A binder for the flagellar secretion chaperone FliS, here from unclassified Eubacteriales, faces a chemically mixed surface. Nonpolar side chains on the target's helices lie among polar and charged ones, so covering the former risks cutting the latter off from water. All structures and binding effects described here are computed, not measured.

Target sequence: MATPASYKNYMAQSVASMTPGEQIVLLFRHASAQIAKAIQCIEKKDINGAHNAIVKAKNIYAYLSDSLDLRYEVSENLFSLYEYAQDRLTEANLKKDSAILEQVLKMTRNFGEMWEQTNAAARTSR

Starting binder: RRRRHRRLPGETEEEDFERMMKLMQEQSEKLLEAAKNGGADASTYPREPGETDEEADERVRREAAQ

Backbone model:
């Protein structure tokens, strides 16, 4: 299974020229894809596939959680949101509950959009 | 705030989810405003392993000056 540390290594190897903001968007896009895959796996009764996809999504959130600089209120609130997503993914994996996965998928896609907008604003302000 | 997520007493899972979605929207607005002001904000960038607060601040300021 992928661990939070393995995603840091993946980023360093594959996308050396990407900004931190671009890397974060990539991680949320990957997490969204894994959650969507888990939903499909559950529909197909592919329990191992669902498990593997959910764990990958959890590890992405764990990496993002571990990376936050908690000196700031925004980072504390993001930490709470990332921990919430991880907890929901754990419950979804235990129950193989696609309704929970759909909620986390909505959340994860919104995070991707949030960071895309933030990155775009930073570029145009320069 | 410095909070791990906790479901409120008496809150259903759906109510908890909606509260978290509202919290996310609030953070989105804060981050977007900070980015529009051109600030180097280390609060959201990954901390390197073993990096001190001062080192992180210096790195973010240096990257912003590039």
């Amino acid at each position: 299974m992928a661990t939070p540390a393995s995603y840091k290594n993946y980023m360093a190897q594959s996308v050396a020229s990407m900004t931190p903001g671009e890397q974060i968007v990539l991680l949320f896009r990957h997490a969204s894809a894994q959650i969507a895959k888990a939903i499909q796996c559950i529909e197909k009764k592919d329990i191992n596939g669902a498990h593997n996809a959910i764990v990958k999504a959890k590890n992405i959130y764990a990496y993002l959680s571990d990376s936050l600089d908690l000196r700031y209120e925004v980072s504390e609130n993001l930490f709470s949101l990332y921990e919430y997503a991880q907890d929901r993914l754990t419950e979804a994996n235990l129950k193989k509950d696609s309704a929970i996965l759909e909620q986390v998928l909505k959340m994860t896609r919104n995070f991707g959009e949030m960071w895309e907008q933030t990155n775009a604003a930073a570029r145009t302000s320069r | 705030r410095r909070r791990r997520h906790r479901r409120l007493p008496g809150e259903t899972e759906e109510e908890d989810f909606e509260r978290m979605m509202k919290l996310m929207q609030e953070q989105s607005e804060k981050l977007l405003e900070a980015a529009k002001n051109g600030g180097a904000d280390a609060s959201t960038y990954p901390r390197e392993p073993g990096e001190t607060d001062e080192e992180a601040d210096e790195r973010v300021r240096r990257e912003a000056a590039q």

The 66-residue binder lays its first helix along FliS, with further contacts from its loops and second helix. Each candidate carries mutations in the binder and is compared with the reference, the best design so far.

## Candidate 1

Asp16 to Arg, Met24 to Leu and Ala56 to His together rank better than the start. Arg16 rests against target Tyr84, which the shorter Asp hardly reached. Leu24 keeps methionine's place among target Leu81, Met107, Asn110 and Phe111, while His56, in the second helix, adds a hydrogen bond to target Asp69. The new contacts may explain the gain, though no mutation is tested alone. All three enter the reference.

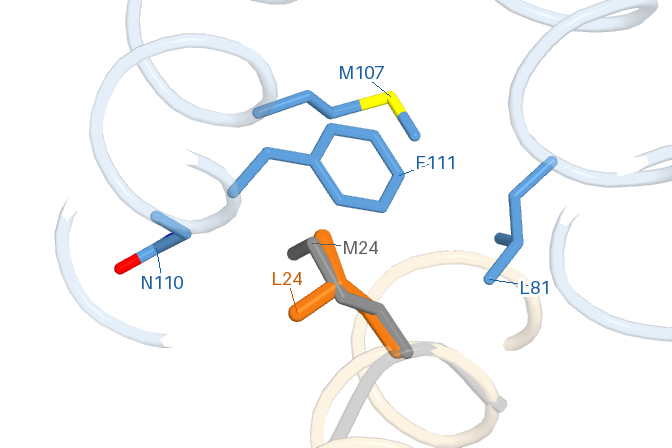
Met24 to Leu near target Leu81, Met107, Asn110 and Phe111, with the old side chain gray, the new one orange and the target blue. Dashes in these pictures mark polar contacts in a single prediction; only those that persist from model to model count as bonds in the text.

## Candidate 2

Arg4 to Met with Thr44 to Val leaves the ranking about level. Loop residue 4 trades a hydrogen bond to target Asn77 for a backbone bond to target Ser80, and Val44 loses threonine's contact with target Trp115. Neither original contact seems essential, and the reference stays.

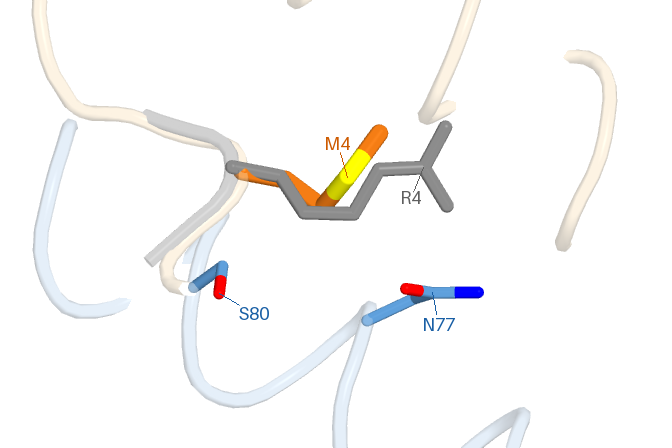
Arg4 to Met beside target Asn77 and Ser80.

## Candidate 3

Glu13 to Asp and Leu24 to Gln are predicted to be harmless as a pair. The shorter Asp13 gives up a hydrogen bond to target Tyr84 and a salt bridge to Arg88, and lies near the like-charged Glu91. Gln24 retains leucine's neighbors and hydrogen bonds to target Asn110 and the Met107 backbone. These partners may explain how a polar amide fits a largely nonpolar site.

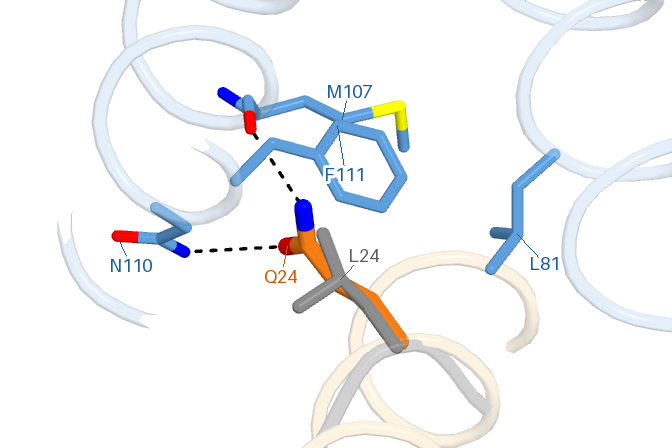
Leu24 to Gln among target Leu81, Met107, Asn110 and Phe111.

## Candidate 4

With Arg3 to Tyr and Ser43 to Leu, the rank scarcely moves. Either side chain at position 3 only grazes target Ser80. Leu43 still meets target Tyr72 but loses a backbone hydrogen bond to Ser75. These loop positions appear to tolerate quite different chemistry.

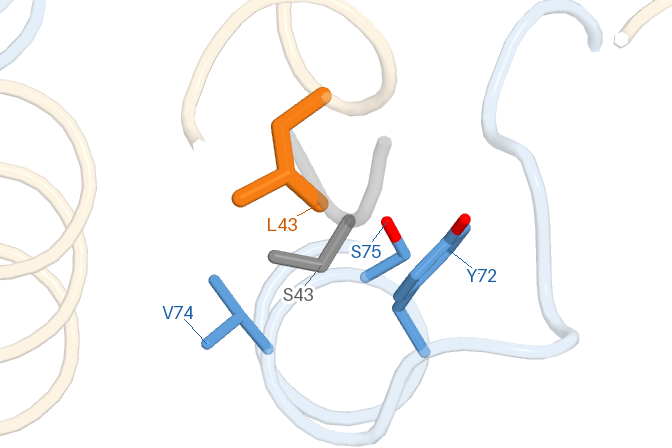
Ser43 to Leu near target Tyr72, Val74 and Ser75.

## Candidate 5

Leu23 to Tyr and Arg47 to Gln rank about even with the reference. On the first helix, Tyr23 preserves contact with target Asn77 and Leu81 and adds a hydrogen bond to Asn77. Gln47 keeps the backbone bond to target Ser67, but removing the charge ends both a salt bridge with target Asp69 and a likely repulsion from Arg71. Those effects may offset each other.

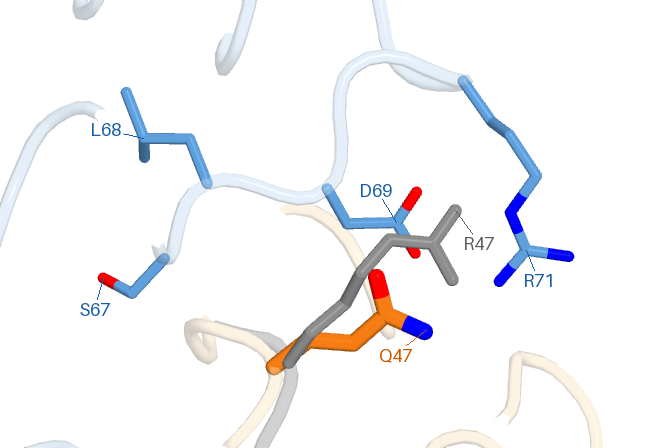
Arg47 to Gln beside target Ser67, Asp69 and Arg71.

## Candidate 6

Glu13 to Thr, Leu23 to Pro and Leu32 to Val rank far worse. No reliable bound structure emerges, so the new contacts are unknown. The original residues engage target Tyr84 and Arg88, Asn77 and Leu81, and Gln117, respectively. Proline is the leading suspect because it lacks the backbone NH needed in mid-helix, although Thr and Val also favor helices less than the residues they replace.

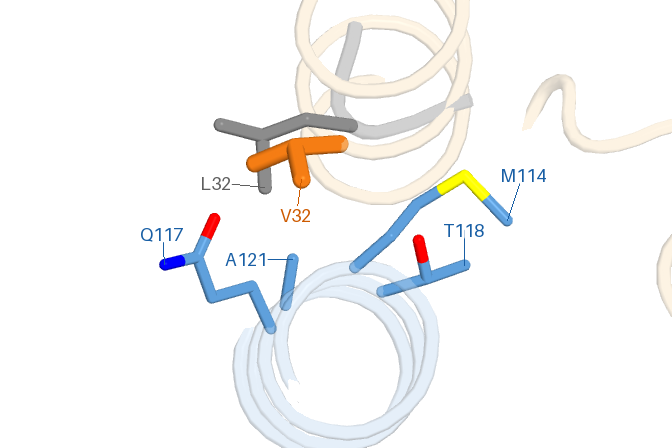
Leu32 to Val near target Met114, Gln117, Thr118 and Ala121.

## Candidate 7

The combination of Arg2 to Trp, Lys36 to Val and Tyr45 to Leu is predicted to be harmless. Trp2 lies against target Glu76 and Phe79, replacing a salt bridge to Glu73 and a backbone bond to Ser80. Position 36, previously marginal, gains a backbone bond to target Ser125, while Leu45 loses tyrosine's contact with target Pro20. The exchanges bring no net advantage and are not kept.

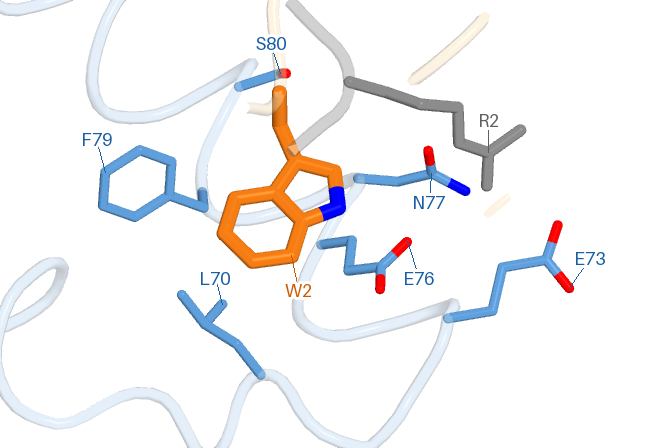
Arg2 to Trp near target Glu73, Glu76, Phe79 and Ser80.

## Candidate 8

Leu24 to Met, Thr44 to Leu and Asp57 to Tyr make little difference to the rank. Met24 has the same partners as leucine, and Leu44 adds target Ser75 to its contact with Trp115. Tyr57 has no lasting contact, losing both the salt bridge to target Arg71 and the proximity to like-charged Asp69. The tolerated return to methionine suggests that Leu24 was not the main source of the first candidate's gain.

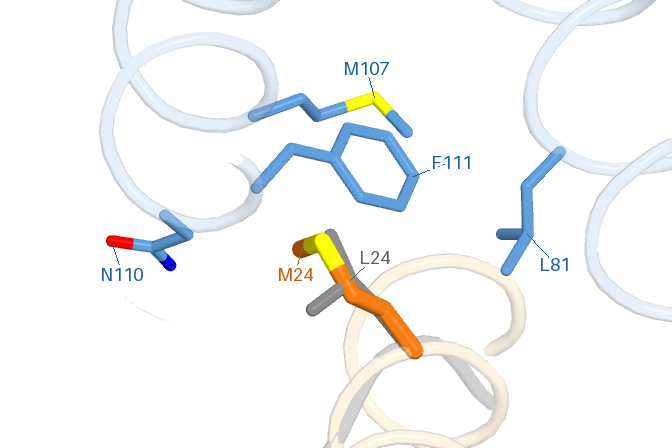
Leu24 to Met among target Leu81, Met107, Asn110 and Phe111.

## Candidate 9

Arg1 to Gln with Leu23 to Pro is predicted to be very harmful. In the reference, Arg1 lies against target Leu70 and Phe79, and Leu23 against Asn77 and Leu81, but this candidate cannot be placed on FliS with confidence. Pro23 is shared with candidate 6, whereas Tyr23 was tolerated. Disruption of the helix is therefore the likeliest explanation.

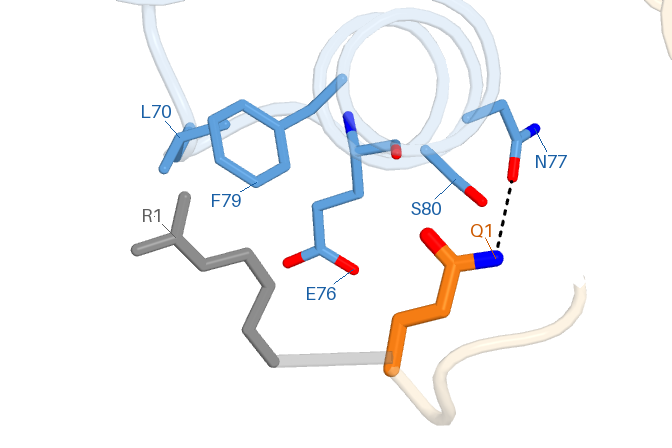
Arg1 to Gln near target Leu70 and Phe79.

## Candidate 10

Arg4 to Pro, Glu13 to Asp and Leu24 to Gln rank alongside the reference. Pro4 touches target Ser80 in place of arginine's bond to Asn77. Asp13 again loses the bond to target Tyr84, but this time holds the salt bridge to Arg88, and Gln24 repeats its bonds to target Asn110 and the Met107 backbone. Proline is presumably acceptable here because a loop needs no regular helical hydrogen bonding.

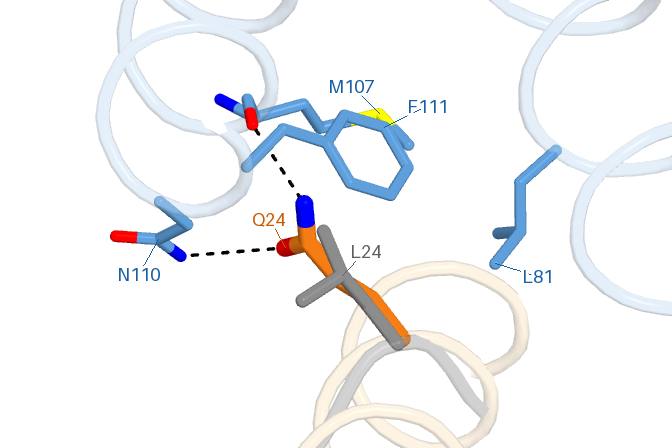
Leu24 to Gln with target Leu81, Met107, Asn110 and Phe111.

## Candidate 11

Phe17 to Leu, Ala35 to Arg and Pro49 to Glu rank worse. The smaller Leu17 still touches target Tyr84 and Gln103 but no longer reaches Met107. Arg35 keeps target Thr118, Ala122 and the backbone bond to Ser125, yet loses Ala121. Poorer packing at either helical position could outweigh the salt bridge that Glu49, at a previously unengaged loop position, makes with target Lys8.

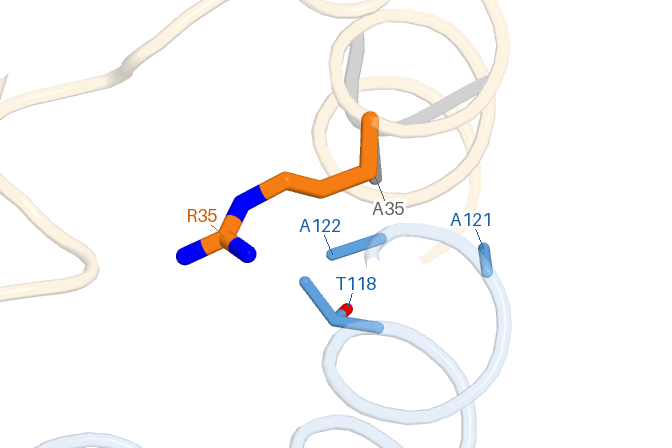
Ala35 to Arg facing target Thr118, Ala121 and Ala122.

## Candidate 12

Met20 to Tyr, Leu24 to Met and Ala42 to Glu are together predicted to be harmful. Tyr20 retains target Leu81 and Tyr84, and Met24 keeps its usual partners. Glu42 only skims target Tyr72, against which alanine rested, and brings a negative charge toward Asp69. Elsewhere, binder His5 loses target Glu83 and Tyr84. Since Met24 was tolerated earlier, suspicion falls on the ring at 20 or the acid at 42.

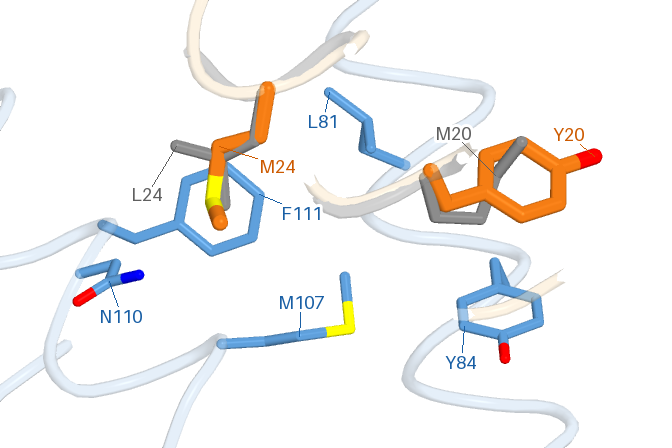
Leu24 to Met and Met20 to Tyr near target Leu81, Tyr84, Met107 and Phe111.

## Candidate 13

Arg4 to Pro and Leu24 to Gln are predicted to be harmless. Pro4 again swaps the bond to target Asn77 for contact with Ser80, and Gln24 again bonds to target Asn110 and the Met107 backbone. This is candidate 10 with Glu13 restored, so the choice between the two acids seems to matter little in this background.

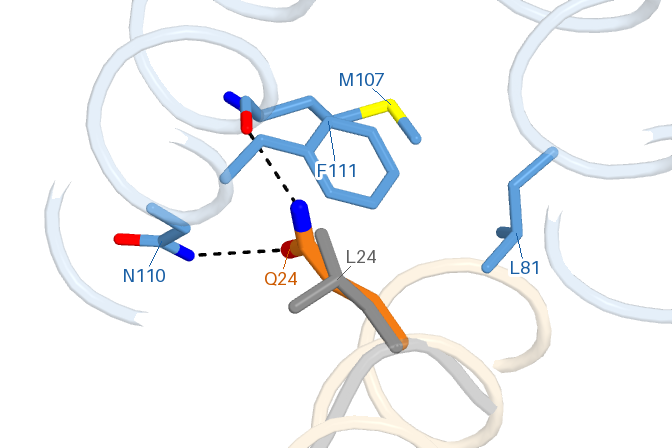
Leu24 to Gln beside target Leu81, Met107, Asn110 and Phe111.

## Candidate 14

Arg16 to Thr, Leu31 to Met and Ala42 to Trp rank worse than the reference. Thr16 largely withdraws from target Tyr84, and nearby binder Glu13 loses its hydrogen bond to that residue. Met31 adds target Leu78 to leucine's partners Val74, Met114 and Trp115. Trp42 leaves target Tyr72 and merely brushes Arg126. The losses at 16 or 42 are plausible causes, but cannot be separated.

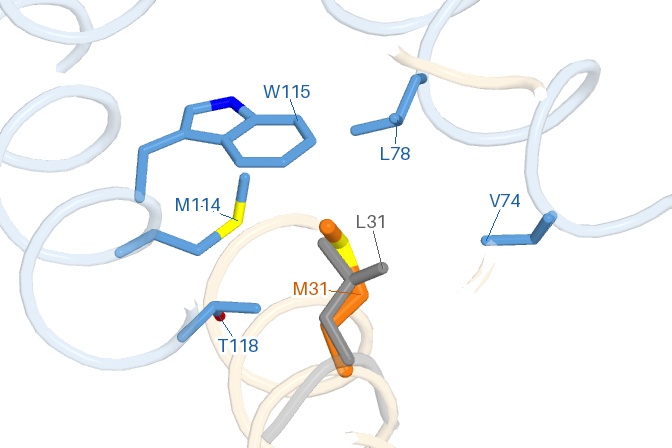
Leu31 to Met among target Val74, Leu78, Met114 and Trp115.

## Candidate 15

Met20 to Trp with Leu24 to Val ranks far worse, and no trustworthy complex is predicted. The original residues, one helical turn apart, share target Leu81 and between them reach Tyr84, Met107, Asn110 and Phe111. A bulky indole may crowd this surface, while the short, branched valine may fail to fill the space occupied by Leu, Met or Gln.

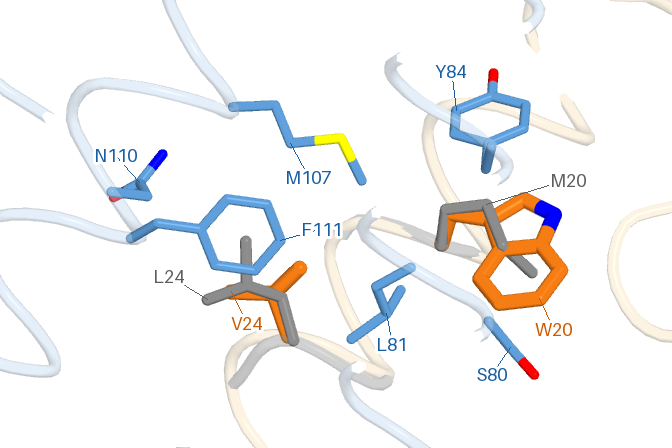
Leu24 to Val and Met20 to Trp near target Leu81, Tyr84, Met107 and Phe111.

## Candidate 16

Leu31 to Phe, Ala35 to Leu and Asp57 to Gln are predicted to be strongly harmful. Phe31 keeps leucine's partners and adds target Leu78. Leu35 loses target Ala121 and the backbone bond to Ser125, and Gln57 loses the salt bridge to target Arg71. Candidate 8 tolerated losing that bridge, which points toward the added bulk at 31 or 35, where the helix may need to sit close to FliS.

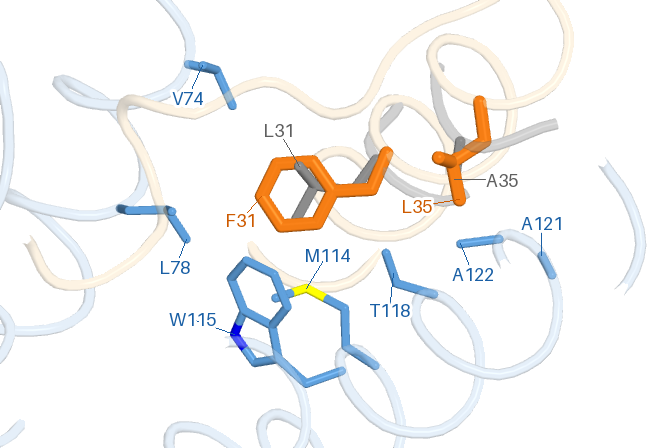
Leu31 to Phe and Ala35 to Leu near target Leu78, Trp115, Thr118 and Ala121.

## Candidate 17

His5 to Ile and His56 to Lys leave the rank essentially unchanged. Ile5 covers the same target residues as histidine: Ser80, Glu83 and Tyr84. Lys56 turns the hydrogen bond with target Asp69 into a salt bridge but approaches the positive Arg71, which may cancel the benefit. The reference is still candidate 1.

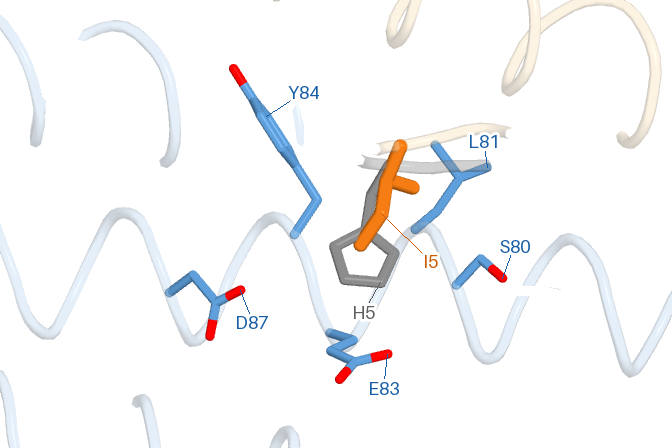
His5 to Ile beside target Ser80, Glu83 and Tyr84.

## Candidate 18

Phe17 to Tyr with Pro46 to Ile ranks far better. Tyr17 loses contact with target Tyr84 but keeps Gln103 and Met107, and its added hydroxyl allows a hydrogen bond to the Gln103 backbone. Ile46 retains proline's contacts with target Ile24 and Ser67 and extends to Pro20.

The surrounding binder loop also rearranges. Ala42 and Ser43 leave target Tyr72, Gly39 gains a backbone bond to target Arg126, and Asp41 touches Asn119 and forms a salt bridge with Arg126. Removing proline's constraint may permit this fit, although the effects of the two mutations are not separated. Both are carried into the new reference.

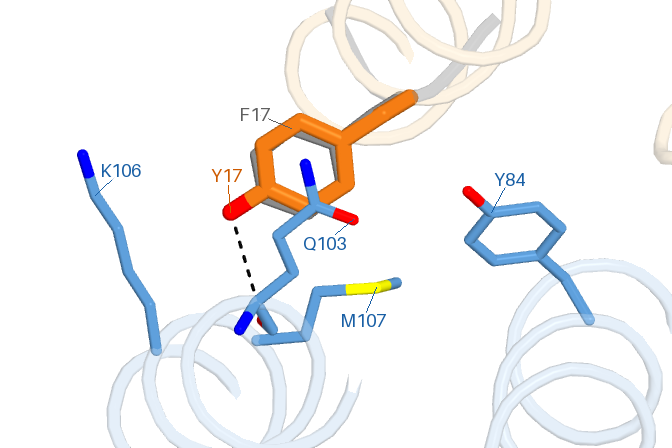
Phe17 to Tyr near target Tyr84, Gln103 and Met107.

## Candidate 19

Arg1 to Tyr, Arg47 to Gln and Glu63 to Gln rank worse than this new reference. Tyr1 keeps target Phe79 but exchanges Leu70 for Glu76. Gln47 holds the backbone bond to target Ser67 while losing the Asp69 salt bridge, and residue 63 remains at the fringe of target Arg126. Gln47 was tolerated in candidate 5, so either it matters more in the rearranged loop or the other mutations contribute. The contacts do not settle the question.

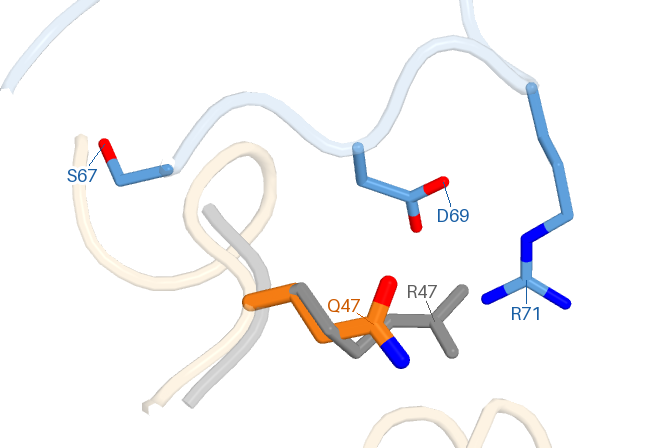
Arg47 to Gln near target Ser67, Asp69 and Arg71.

## What FliS asks of a binder

Candidate 18 is the best design overall. It carries Arg16, Tyr17, Leu24, Ile46 and His56, ranks far better than the start, and has a confidently predicted interface.

Final binder: RRRRHRRLPGETEEERYERMMKLLQEQSEKLLEAAKNGGADASTYIREPGETDEEHDERVRREAAQ

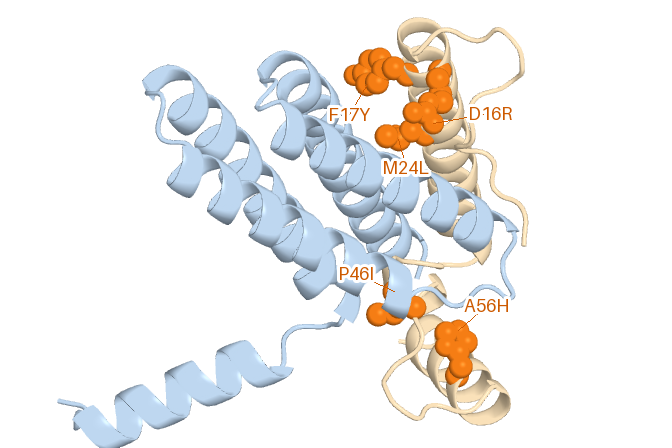
The final complex, with the target pale blue, the binder pale orange and side chains that differ from the start as orange spheres.

The predictions favor an unbroken first helix whose medium-sized side chains, binder Met20, Met21, Leu23, Leu24 and Leu31, cover the target strip formed by Val74, Leu81, Met107, Phe111, Met114 and Trp115. Position 24 also accepts Met, or Gln with its hydrogen bonds satisfied, and position 23 accepts Tyr. Near one end, the favored design has a long side chain at 16 against target Tyr84, an acid at 13 near target Arg88, and Tyr17 bonding to the target Gln103 backbone. At the other, a small Ala35 sits against target Thr118, Ala121 and Ala122.

Beyond this helix, the predictions favor a small residue at 42 and nonpolar Ile46 against target Pro20 and Ile24, with Asp41 paired to target Arg126 and Arg47 and His56 engaging target Asp69. Charge changes beside target Asp69 and Arg71 bring no evident gain, perhaps because attracting one can mean repelling the other.

The clearest thing to avoid is proline in the middle of the helix. Aromatic rings at 20, Val at 24, Phe at 31 and larger residues at 35 or 42 also warrant caution, since each appears only in candidates that rank worse, though always alongside other mutations.